# Substitutions in an antibody against the HigA antidote protein

The target was a bacterial addiction module antidote protein of the HigA family.

Target sequence: MDKELADIHPGEILFEDFLKPMNLSAYKLAKDTKIDPKRISDIVHGRRAISVDTALRFSQYFGNSAEFWLNIQNHFDLEQKKKELKKELKEIRRFIPIEKAS

Starting antibody Fv, numbered sequentially along each chain (H: marks heavy-chain residues, L: light-chain residues, and target residues have no prefix): VH: EVKLVESGGGLVKPGGSLKLSCAASGFDLGGNAMSWVRQTPEKRLEWVATIYQISGTLYSLDSVKGRFTFFRDNARNTLYLQMSSLRSEDTAMYFCSRTSPGSRLTYWGQGTLVTVSS VL: DVLMTQTPLSLPVGLGDQASISCRSSQSLYSFFGYDKLEWYLQKPGQSPKLLIYKNSNRASGVPDRFSGSGSGTDFTLKISRVEAEDLGVYYCFQSYETLPTFGGGTKLEIK

Predicted complex (target, then binder):
């Protein structure tokens, strides 16, 4: 996954690369995938993660893999957590395996 | 590393045709949105088209619709632009670009020159 | 279509001087994602354009901190705090708010 995608919420990818160029409304997406319109609105606005259920429905609808949606969500979550936990992660000491002597 | 190399430019008369290629390396072309941008002799930049990832959904400049055909060959990791019915105003350096979501043009090729002249 | 107007068209400056380039859009570029959909690109002589600033104020990888973007809505400014020879070229603002993205006309930065 490219570093540039790390600062883009999956909802923004959905809007900019799918909805907008396809002239597809969030409402029509919700209706056609049978997802609650509020859930789609929250995803698009960056307030809600793409769940496995949603990824499967988007996969069926757009013809891409569910893994596409889950991978961009996972990458975003990982990069956000790295920023949040930067100090805490530096306090975790790297495990150093003990070399066994013969 | 990401690398884009355009080719296929040349001199052509009005009404003629050219096929441009954009060879990509360092990333999977099919997993990324790709754009064509052209630069006129006056150094103005003009976005021409974006081919979006997955479905290959295309959005293009109205003035090239019906004359330019865009397609990609994922097996060869190459983007193509077939131009026909060329006009003098199509004279430009043509760049391909890997496009981040939201139309951010993050990587550009070196360009290939198309000259449409009598 | 969103019209992007850059001023000045040509900007002669001395090395070490501050440079300021204006970009105005015919409509607001502020997205509901909480940022302006505006980028700046620099094309150095003999090179292809390269991303300089994205989201109006974020420097792209490898861009020195003497470059800064500011403004909001319809009025945007790119500043170079101390111009160096490597900064010469043409600067373009770019909007991606609408489906049809558009560039400004460019500003040529030159040494006096």
């Amino acid at each position: 996954m490219d570093k540039e995608l790390a600062d883009i919420h999956p909802g923004e990818i959905l809007f900019e690369d799918f909805l907008k160029p396809m002239n597809l409304s969030a409402y029509k997406l919700a209706k056609d995938t049978k997802i609650d319109p509020k859930r789609i609105s929250d995803i698009v606005h960056g307030r809600r993660a793409i769940s496995v259920d949603t990824a499967l429905r988007f996969s069926q609808y757009f013809g891409n893999s569910a893994e596409f949606w889950l991978n961009i969500q996972n990458h975003f979550d990982l990069e956000q957590k790295k920023k949040e936990l930067k100090k805490e992660l530096k306090e975790i000491r790297r495990f150093i395996p003990i070399e066994k002597a013969s | 590393e990401v690398k884009l190399v355009e080719s296929g430019g040349g001199l052509v008369k009005p009404g003629g045709s050219l096929k441009l290629s954009c060879a990509a390396s360092g990333f999977d072309l099919g997993g990324n949105a790709m754009s064509w941008v052209r630069q006129t002799p006056e150094k103005r930049l003009e976005w021409v088209a974006t081919i979006y990832q997955i479905s290959g959904t295309l959005y293009s400049l109205d003035s090239v619709k019906g004359r330019f055909t865009f397609f990609r060959d994922n097996a060869r990791n190459t983007l193509y632009l077939q131009m026909s019915s060329l006009r003098s105003e199509d004279t430009a350096m043509y760049f391909c670009s890997r496009t981040s979501p939201g139309s951010r043009l993050t990587y550009w090729g070196q360009g290939t020159l198309v000259t449409v002249s009598s | 279509d969103v019209l992007m107007t850059q001023t000045p068209l040509s900007l002669p400056v001395g090395l070490g001087d501050q440079a300021s380039i204006s970009c105005r859009s015919s409509q607001s570029l502020y997205s509901f994602f909480g940022y302006d959909k505006l980028e700046w690109y620099l094309q150095k002589p003999g090179q292809s354009p390269k991303l300089l600033i994205y989201k109006n104020s974020n420097r792209a990888s490898g861009v020195p901190d003497r470059f800064s973007g500011s403004g909001s809505g319809t009025d945007f400014t790119l500043k170079i705090s101390r111009v160096e020879a490597e900064d010469l070229g043409v600067y373009y603002c770019f909007q991606s708010y609408e489906t049809l993205p558009t560039f400004g006309g460019g500003t040529k930065l030159e040494i006096k």

All structures and outcomes here were computed rather than measured, so real binding may differ.

Trial 1. H:T106V/L:F33S ranked worse than the starting design, which remained the template, the best design so far. In CDR-L1, L:Phe33 had rested against Gly11, Glu12 and Phe15 on a target helix, whereas serine only grazed Val44. In CDR-H3, H:Val106 packed against Glu4 and Leu5 but lacked the hydroxyl that had hydrogen-bonded to Glu4. L:Lys37 also came close to the like-charged Lys20. Any of these changes could have contributed.

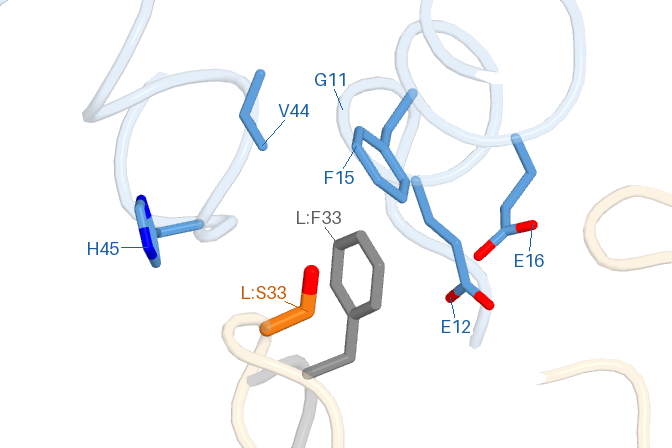
L:F33S, with the old side chain in gray, the new one in orange and target residues, including Gly11, Glu12, Phe15 and Val44, in blue. Throughout, dashed lines are the polar contacts of just the one model drawn; the discussion ignores those that don't recur across predictions.

Trial 2. H:Y107N/L:E98A left predicted binding about the same, and the template was kept. H:Tyr107 in CDR-H3 had only brushed Asp2 and Glu4, and asparagine still brushed Asp2. Position L:98 in CDR-L3 made marginal contact with Lys20 as either glutamate or alanine. Both sites apparently had little to lose.

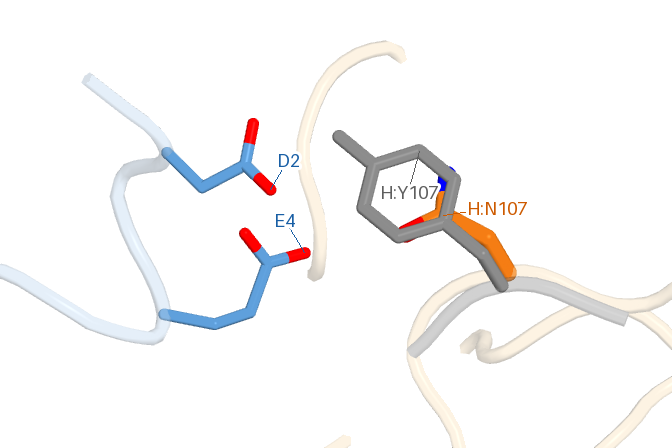
H:Y107N beside target residues Asp2 and Glu4.

Trial 3. H:Y107D/L:T99S came out behind in the prediction. H:Tyr107 had lain at the fringe of Asp2 and Glu4, and L:Thr99 in CDR-L3 at the fringe of Lys20 and Pro21. The variant could not be placed reliably on the target, so there were no new contacts to interpret. Repulsion between the added aspartate and the two target acids was plausible, but only a guess.

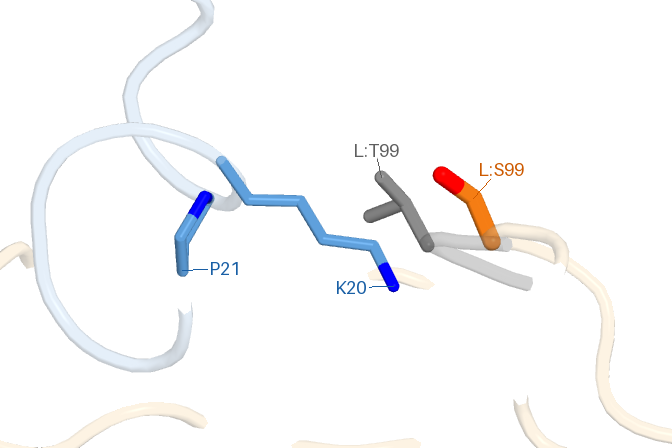
L:T99S near target residues Lys20 and Pro21.

Trial 4. H:I54V/L:Y54V was predicted to improve binding and became the template. In CDR-H2, H:Ile54 had touched Phe18, Asn64 and Phe68. The shorter valine kept Phe18 and met Met22 and Phe62, a wholly nonpolar set of partners that may have suited it better, while neighboring H:Gln53 gained packing against Phe18. The light-chain framework substitution removed a faint contact with Asp7, and L:Ser96 lost a backbone hydrogen bond to Lys20. Neither substitution was tested alone.

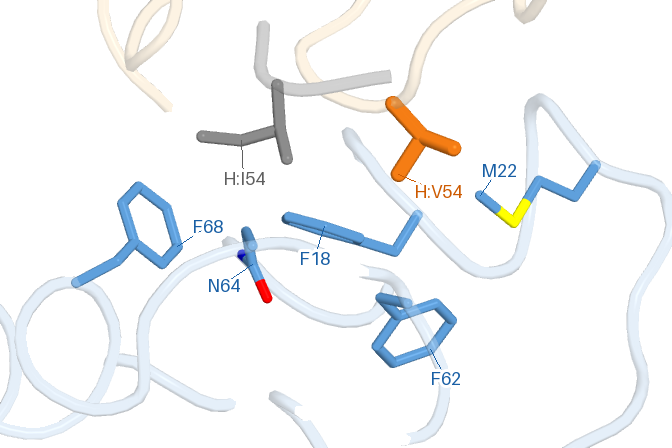
H:I54V among target residues Phe18, Met22, Phe62, Asn64 and Phe68.

Trial 5. With H:G31V/L:K55N, predicted affinity fell. L:Lys55 in CDR-L2 had held Asp7 through a salt bridge and a hydrogen bond to its backbone, and the shorter, neutral asparagine kept neither. In CDR-H1, H:Val31 merely skimmed Phe68, as glycine had. CDR-H2 gained some contacts and lost others, including that of H:Gln53 with Phe18, so the missing charge pair was only one possible cause.

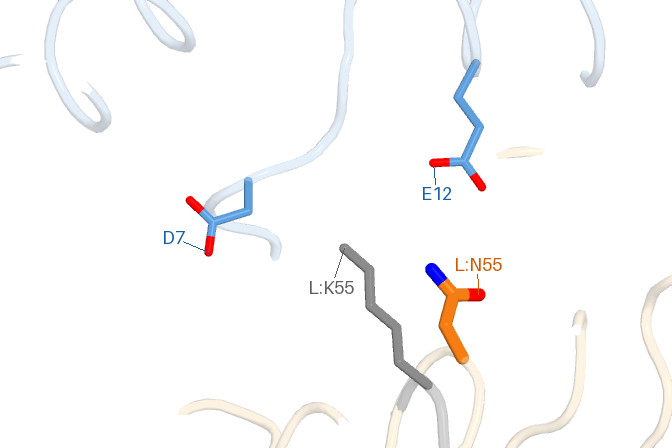
L:K55N with target residues Asp7 and Glu12.

Trial 6. H:Q53F, on its own, was predicted to impair binding. The CDR-H2 glutamine had hydrogen-bonded to Asp17 and packed against Asp17 and Phe18. Phenylalanine found no lasting contact, and adjacent H:Val54 exchanged Met22 for Asn64. Despite the aromatic target residues nearby, the large, rigid ring seemed unable to settle into this space.

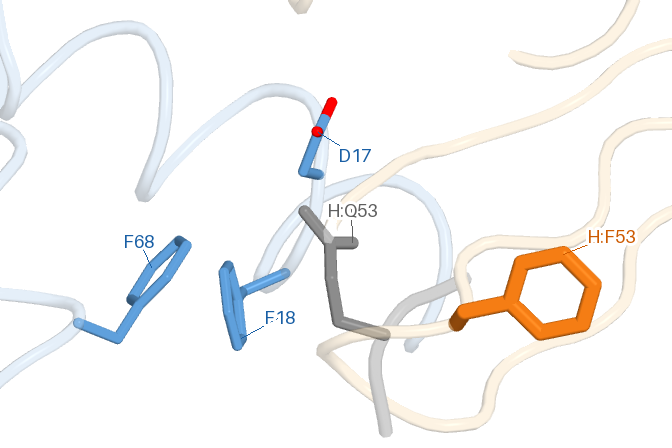
H:Q53F beside target residues Asp17, Phe18 and Phe68.

Trial 7. H:G31E/L:T99N came out ahead in the prediction, and both substitutions were carried forward. Each turned a glancing contact into a definite one. H:Glu31 packed against Phe68, offering carbon surface that glycine lacks, and the amide-bearing L:Asn99 hydrogen-bonded to the backbone of Lys20. Elsewhere, H:Tyr59 engaged Pro21 and L:Phe33 reached Val44, although L:Tyr35 stopped packing against Glu12. The benefit could have come from either site or both.

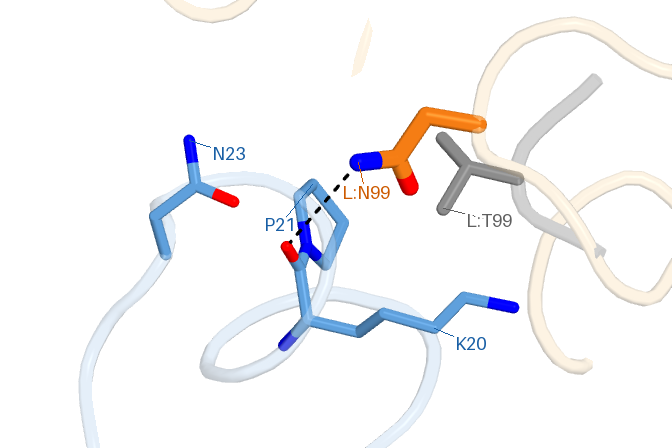
L:T99N with target residues Lys20, Pro21 and Asn23.

Trial 8. H:N32Y/L:P101H ranked worse than the new template. Neither original residue had a stable target contact. H:Tyr32 in CDR-H1 just reached Asp2 and Leu5, and L:His101 in CDR-L3 found no partner. The cost may have been indirect, since L:Asn99 lost its hydrogen bond to Lys20 and H:Pro101 traded Glu12 and Glu16 for Leu5 and Ile13.

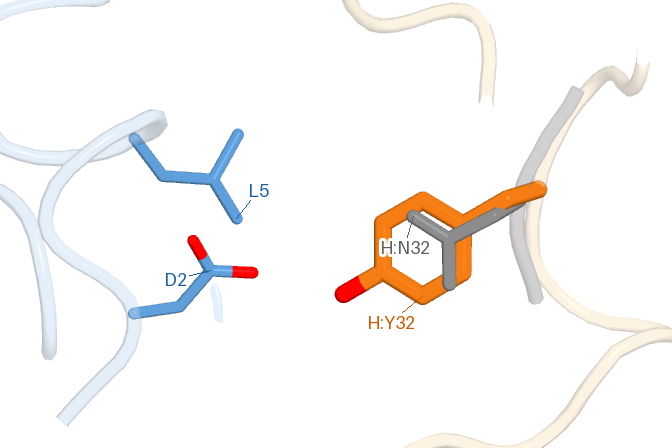
H:N32Y near target residues Asp2 and Leu5.

Trial 9. H:Q53I was predicted to boost binding and joined the template. Isoleucine gave up glutamine's hydrogen bond to Asp17 and lay against both Phe18 and Phe68. Around it, H:Glu31 gained a hydrogen bond to Ser65 and H:Thr57 picked up Met22. As a lone substitution it earned the credit, and the contrast with phenylalanine suggested that this aromatic patch favored a compact, branched shape, with hydrophobicity alone not enough.

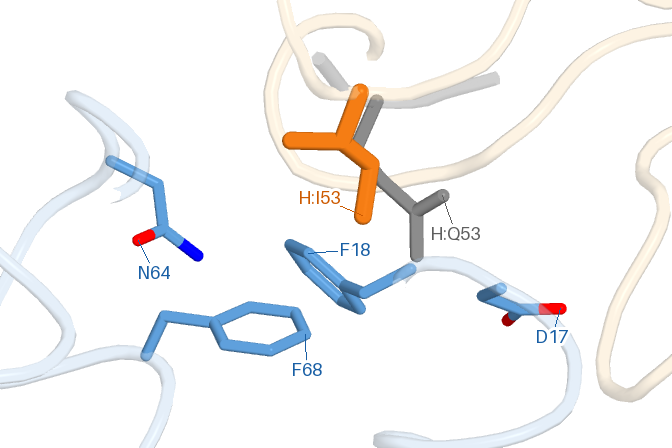
H:Q53I among target residues Asp17, Phe18, Asn64 and Phe68.

Trial 10. H:P101G/L:Y35H ranked about level with the template and was not adopted. H:Pro101 in CDR-H3 had packed against Ile8, Glu12 and Ile13, whereas glycine made a backbone hydrogen bond to Asp17. In CDR-L1, histidine preserved tyrosine's hydrogen bond to Glu12 without its packing. L:Lys37 gained a salt bridge to Glu12, while H:Arg98 lost one to Asp2 and H:Tyr59 let go of Pro21. Gains and losses may have roughly canceled.

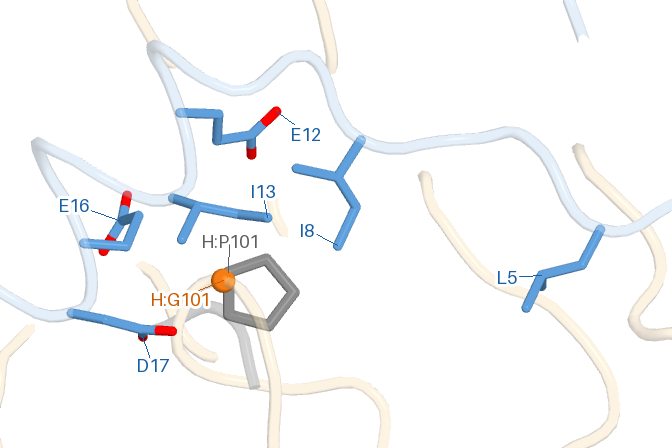
H:P101G with target residues including Ile8, Glu12, Ile13 and Asp17.

Trial 11. Predicted affinity fell sharply with H:R104Y. The CDR-H3 arginine had formed a salt bridge with Glu12. Tyrosine still hydrogen-bonded to that residue and added packing against Leu5 and Ile8, but it carried no charge. In other loops, H:Ile53 lost Phe18 and Phe68, and H:Glu31 lost Ser65. A positive charge facing this acidic helix probably helped to seat the whole antibody.

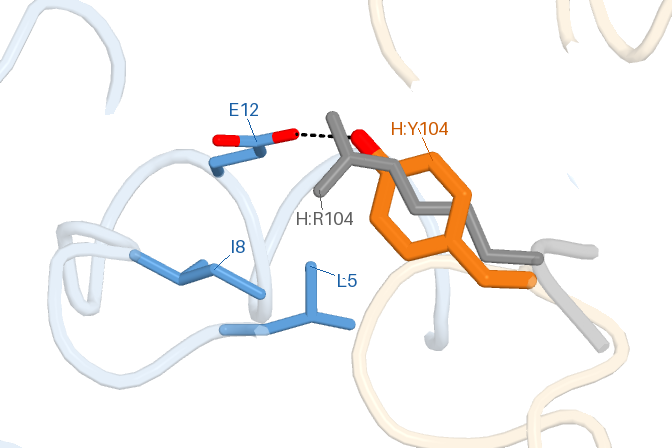
H:R104Y beside target residues Leu5, Ile8 and Glu12.

Trial 12. H:T57K/H:P101G/L:Y35H ranked far worse. H:Gly101 and L:His35 made the same hydrogen bonds as in trial 10, where the pair had been neutral, which pointed to the lysine, at least in this combination. H:Thr57 in CDR-H2 had covered Pro21 and Met22, but lysine kept only Pro21. H:Ile53 and H:Glu31 also lost their aromatic partners. A long, charged side chain at the edge of this nonpolar patch may have unsettled the surrounding fit.

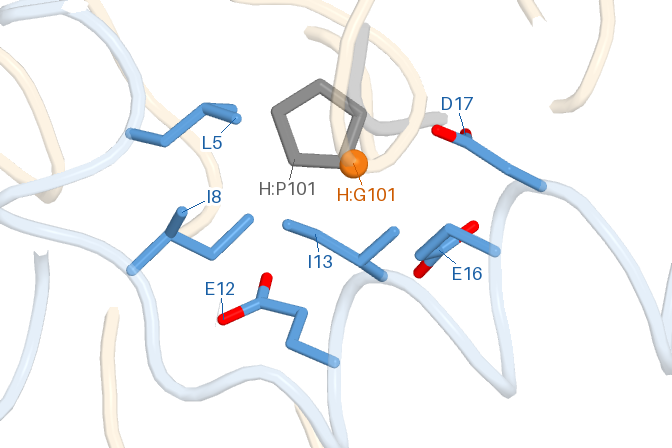
H:P101G shown against target residues including Ile8, Glu12, Ile13 and Asp17.

Trial 13. H:A33V/H:P101G/L:A60F was predicted to diminish binding. In CDR-H1, H:Val33 pressed against Asp17, where alanine had made no regular contact. H:Gly101 gave up proline's packing and this time formed no hydrogen bond to Asp17, while H:Ile53 came away from Phe18 and Phe68. Position L:60 in CDR-L2 had no consistent partner before or after. The added bulk of valine may have obstructed the approach of the glycine backbone to Asp17.

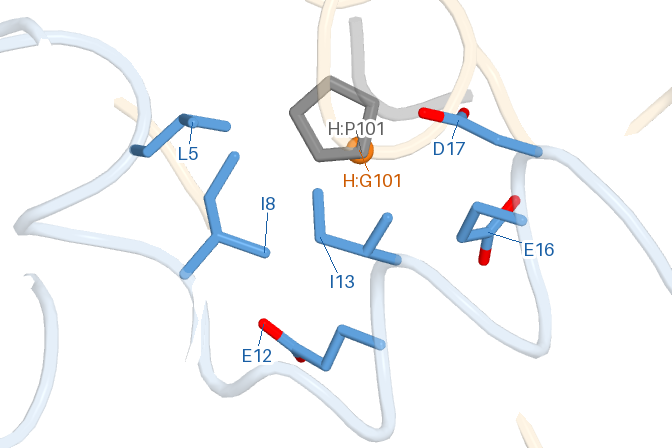
H:P101G near target residues including Ile8, Ile13, Glu16 and Asp17.

Trial 14. H:A33V/H:P101G/L:Y35H came out behind in the prediction. Again H:Val33 met Asp17, H:Gly101 made only fleeting contacts, and H:Ile53 lost both phenylalanines, although L:His35 held its hydrogen bond to Glu12. The sole difference from the neutral variant of trial 10 was H:A33V. That implicated valine in this background and supported the idea that there was little spare room beside Asp17.

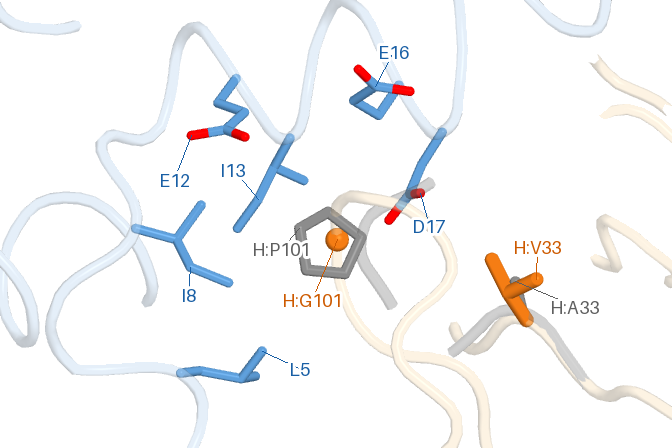
H:P101G and H:A33V with target residues including Ile8, Ile13, Glu16 and Asp17.

Trial 15. H:I53L/H:P101Q was predicted to impair binding severely. Leucine made no sustained contact where isoleucine had engaged Phe18 and Phe68. H:Gln101 retained Ile8 and made a backbone hydrogen bond to Asp17, but dropped proline's packing against Glu12 and Ile13. H:Glu31 also lost Phe68, and H:Thr57 lost Met22. Leucine branches one carbon farther from the backbone than isoleucine, which may have spoiled the fit, though its effect could not be separated from that of glutamine.

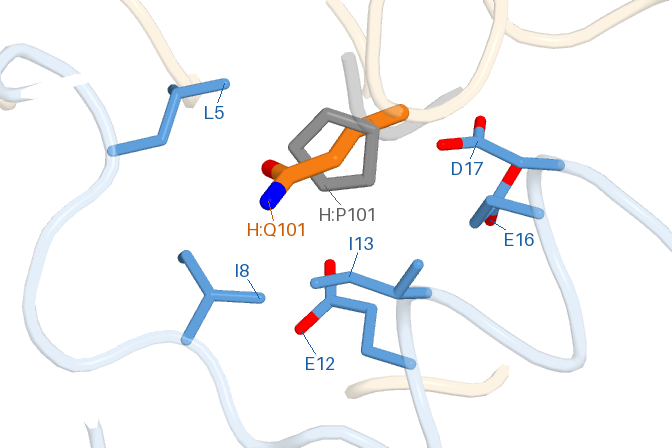
H:P101Q among target residues including Ile8, Glu12, Ile13 and Asp17.

Trial 16. L:Y35H alone made no appreciable difference to predicted affinity, so the template stood. Histidine maintained the hydrogen bond to Glu12, while tyrosine's packing there disappeared, as did the contact of L:Phe33 with Glu16. A smaller ring seemed sufficient as long as it could still reach the carboxylate.

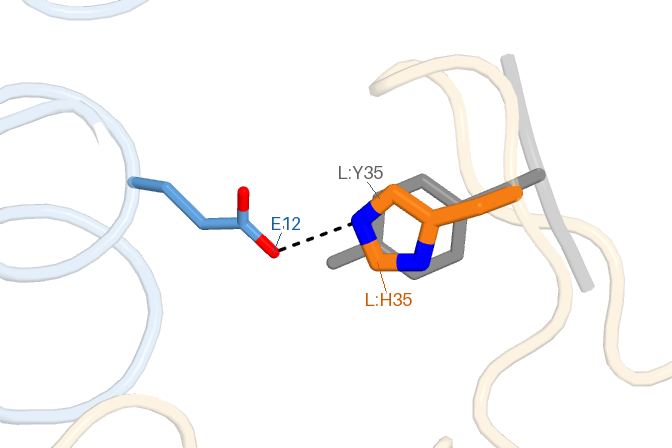
L:Y35H beside target residue Glu12.

Trial 17. With H:L105P/L:F32I/L:Y35H, predicted affinity rose, and all three substitutions entered the template. In CDR-L1, L:Ile32 kept Phe15 but released Val44 and His45, and L:Phe33 took up Val44. L:His35 hydrogen-bonded to Glu12, which also gained a salt bridge from L:Lys37. Position H:105 had no steady contact as either residue, though proline might have stiffened CDR-H3. The contacts did not clearly explain the gain, because histidine alone had been neutral and the same salt bridge had appeared in trials 10 and 12.

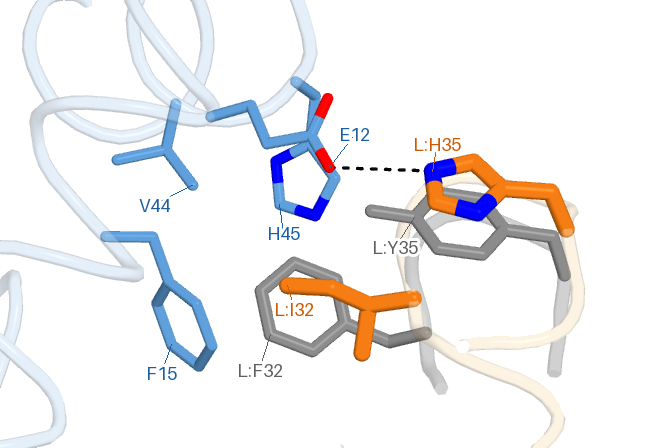
L:F32I and L:Y35H with target residues Glu12, Phe15, Val44 and His45.

Trial 18. H:Y52H/H:T106Y/L:H35S ranked worse and was set aside. In CDR-H2, H:Tyr52 had spanned Asp17 and Pro21, while the smaller histidine reached only Pro21. H:Thr106 had packed against Glu4, but the bulky tyrosine only grazed Glu4 and Ile8. L:Ser35, presumably too short, lost the hydrogen bond to Glu12. With contacts thinning at all three sites, no single substitution could be blamed.

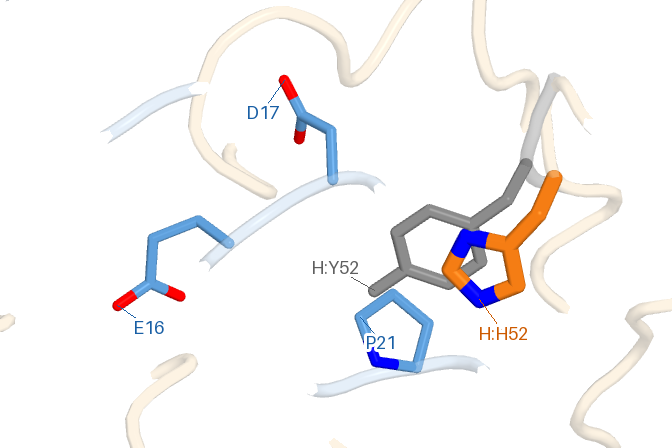
H:Y52H near target residues Glu16, Asp17 and Pro21.

The best design overall came from trial 17 and ranked far better than the start, with a confidently predicted interface. It carried H:G31E/H:Q53I/H:I54V/H:L105P and L:F32I/L:Y35H/L:Y54V/L:T99N.

Final sequence: VH: EVKLVESGGGLVKPGGSLKLSCAASGFDLGENAMSWVRQTPEKRLEWVATIYIVSGTLYSLDSVKGRFTFFRDNARNTLYLQMSSLRSEDTAMYFCSRTSPGSRPTYWGQGTLVTVSS VL: DVLMTQTPLSLPVGLGDQASISCRSSQSLYSIFGHDKLEWYLQKPGQSPKLLIVKNSNRASGVPDRFSGSGSGTDFTLKISRVEAEDLGVYYCFQSYENLPTFGGGTKLEIK

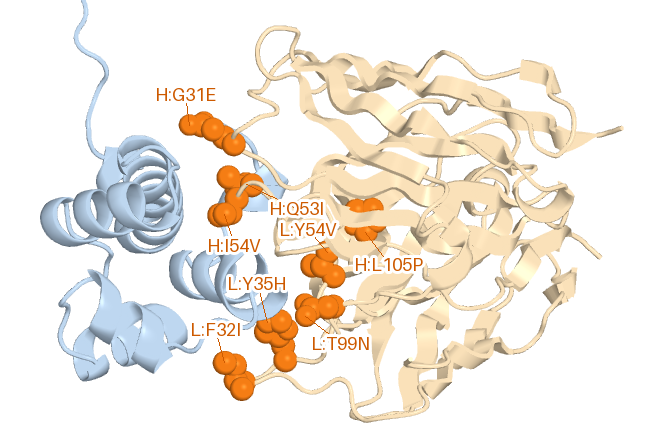
The whole final complex, with the target in pale blue, the antibody in pale orange and the side chains that differ from the start as orange spheres.

Against this target, the predictions favored a close fit between CDR-H2 and the nonpolar patch of Phe18, Pro21, Met22, Phe62 and Phe68. Compact side chains that branch next to the backbone filled that role at H:Ile53, H:Val54 and H:Thr57. They were flanked by H:Tyr52 and H:Tyr59 on Pro21, and by H:Glu31 on Ser65 and Phe68. Position H:53 was the most telling, since every variant that lost its packing there ranked worse, even when the substitutions lay in other loops.

Along the target's acidic stretch, the favored partners were positive charges and hydrogen-bond donors: H:Arg98 and H:Tyr107 for Asp2, L:Lys37 for Glu12 and Glu16, and histidine or tyrosine at L:35 for Glu12. The rankings also supported keeping H:Arg104 and, less directly, L:Lys55, although their salt bridges were not among the final design's main contacts. Hydrophobic L:Ile32 and L:Phe33 covered Phe15, while L:Asn99 and the CDR-L3 backbone hydrogen-bonded to Lys20.

The clearest things to avoid, according to the predictions, were phenylalanine at H:53 and tyrosine in place of the charge at H:104, followed by lysine at H:57 and valine at H:33 in the combinations tried. Leucine at H:53 and serine at L:33 or L:35 were suspect too, but appeared only alongside other substitutions. Overall, the predictions favored new contacts that left both the nonpolar fit and the charge pairing in place.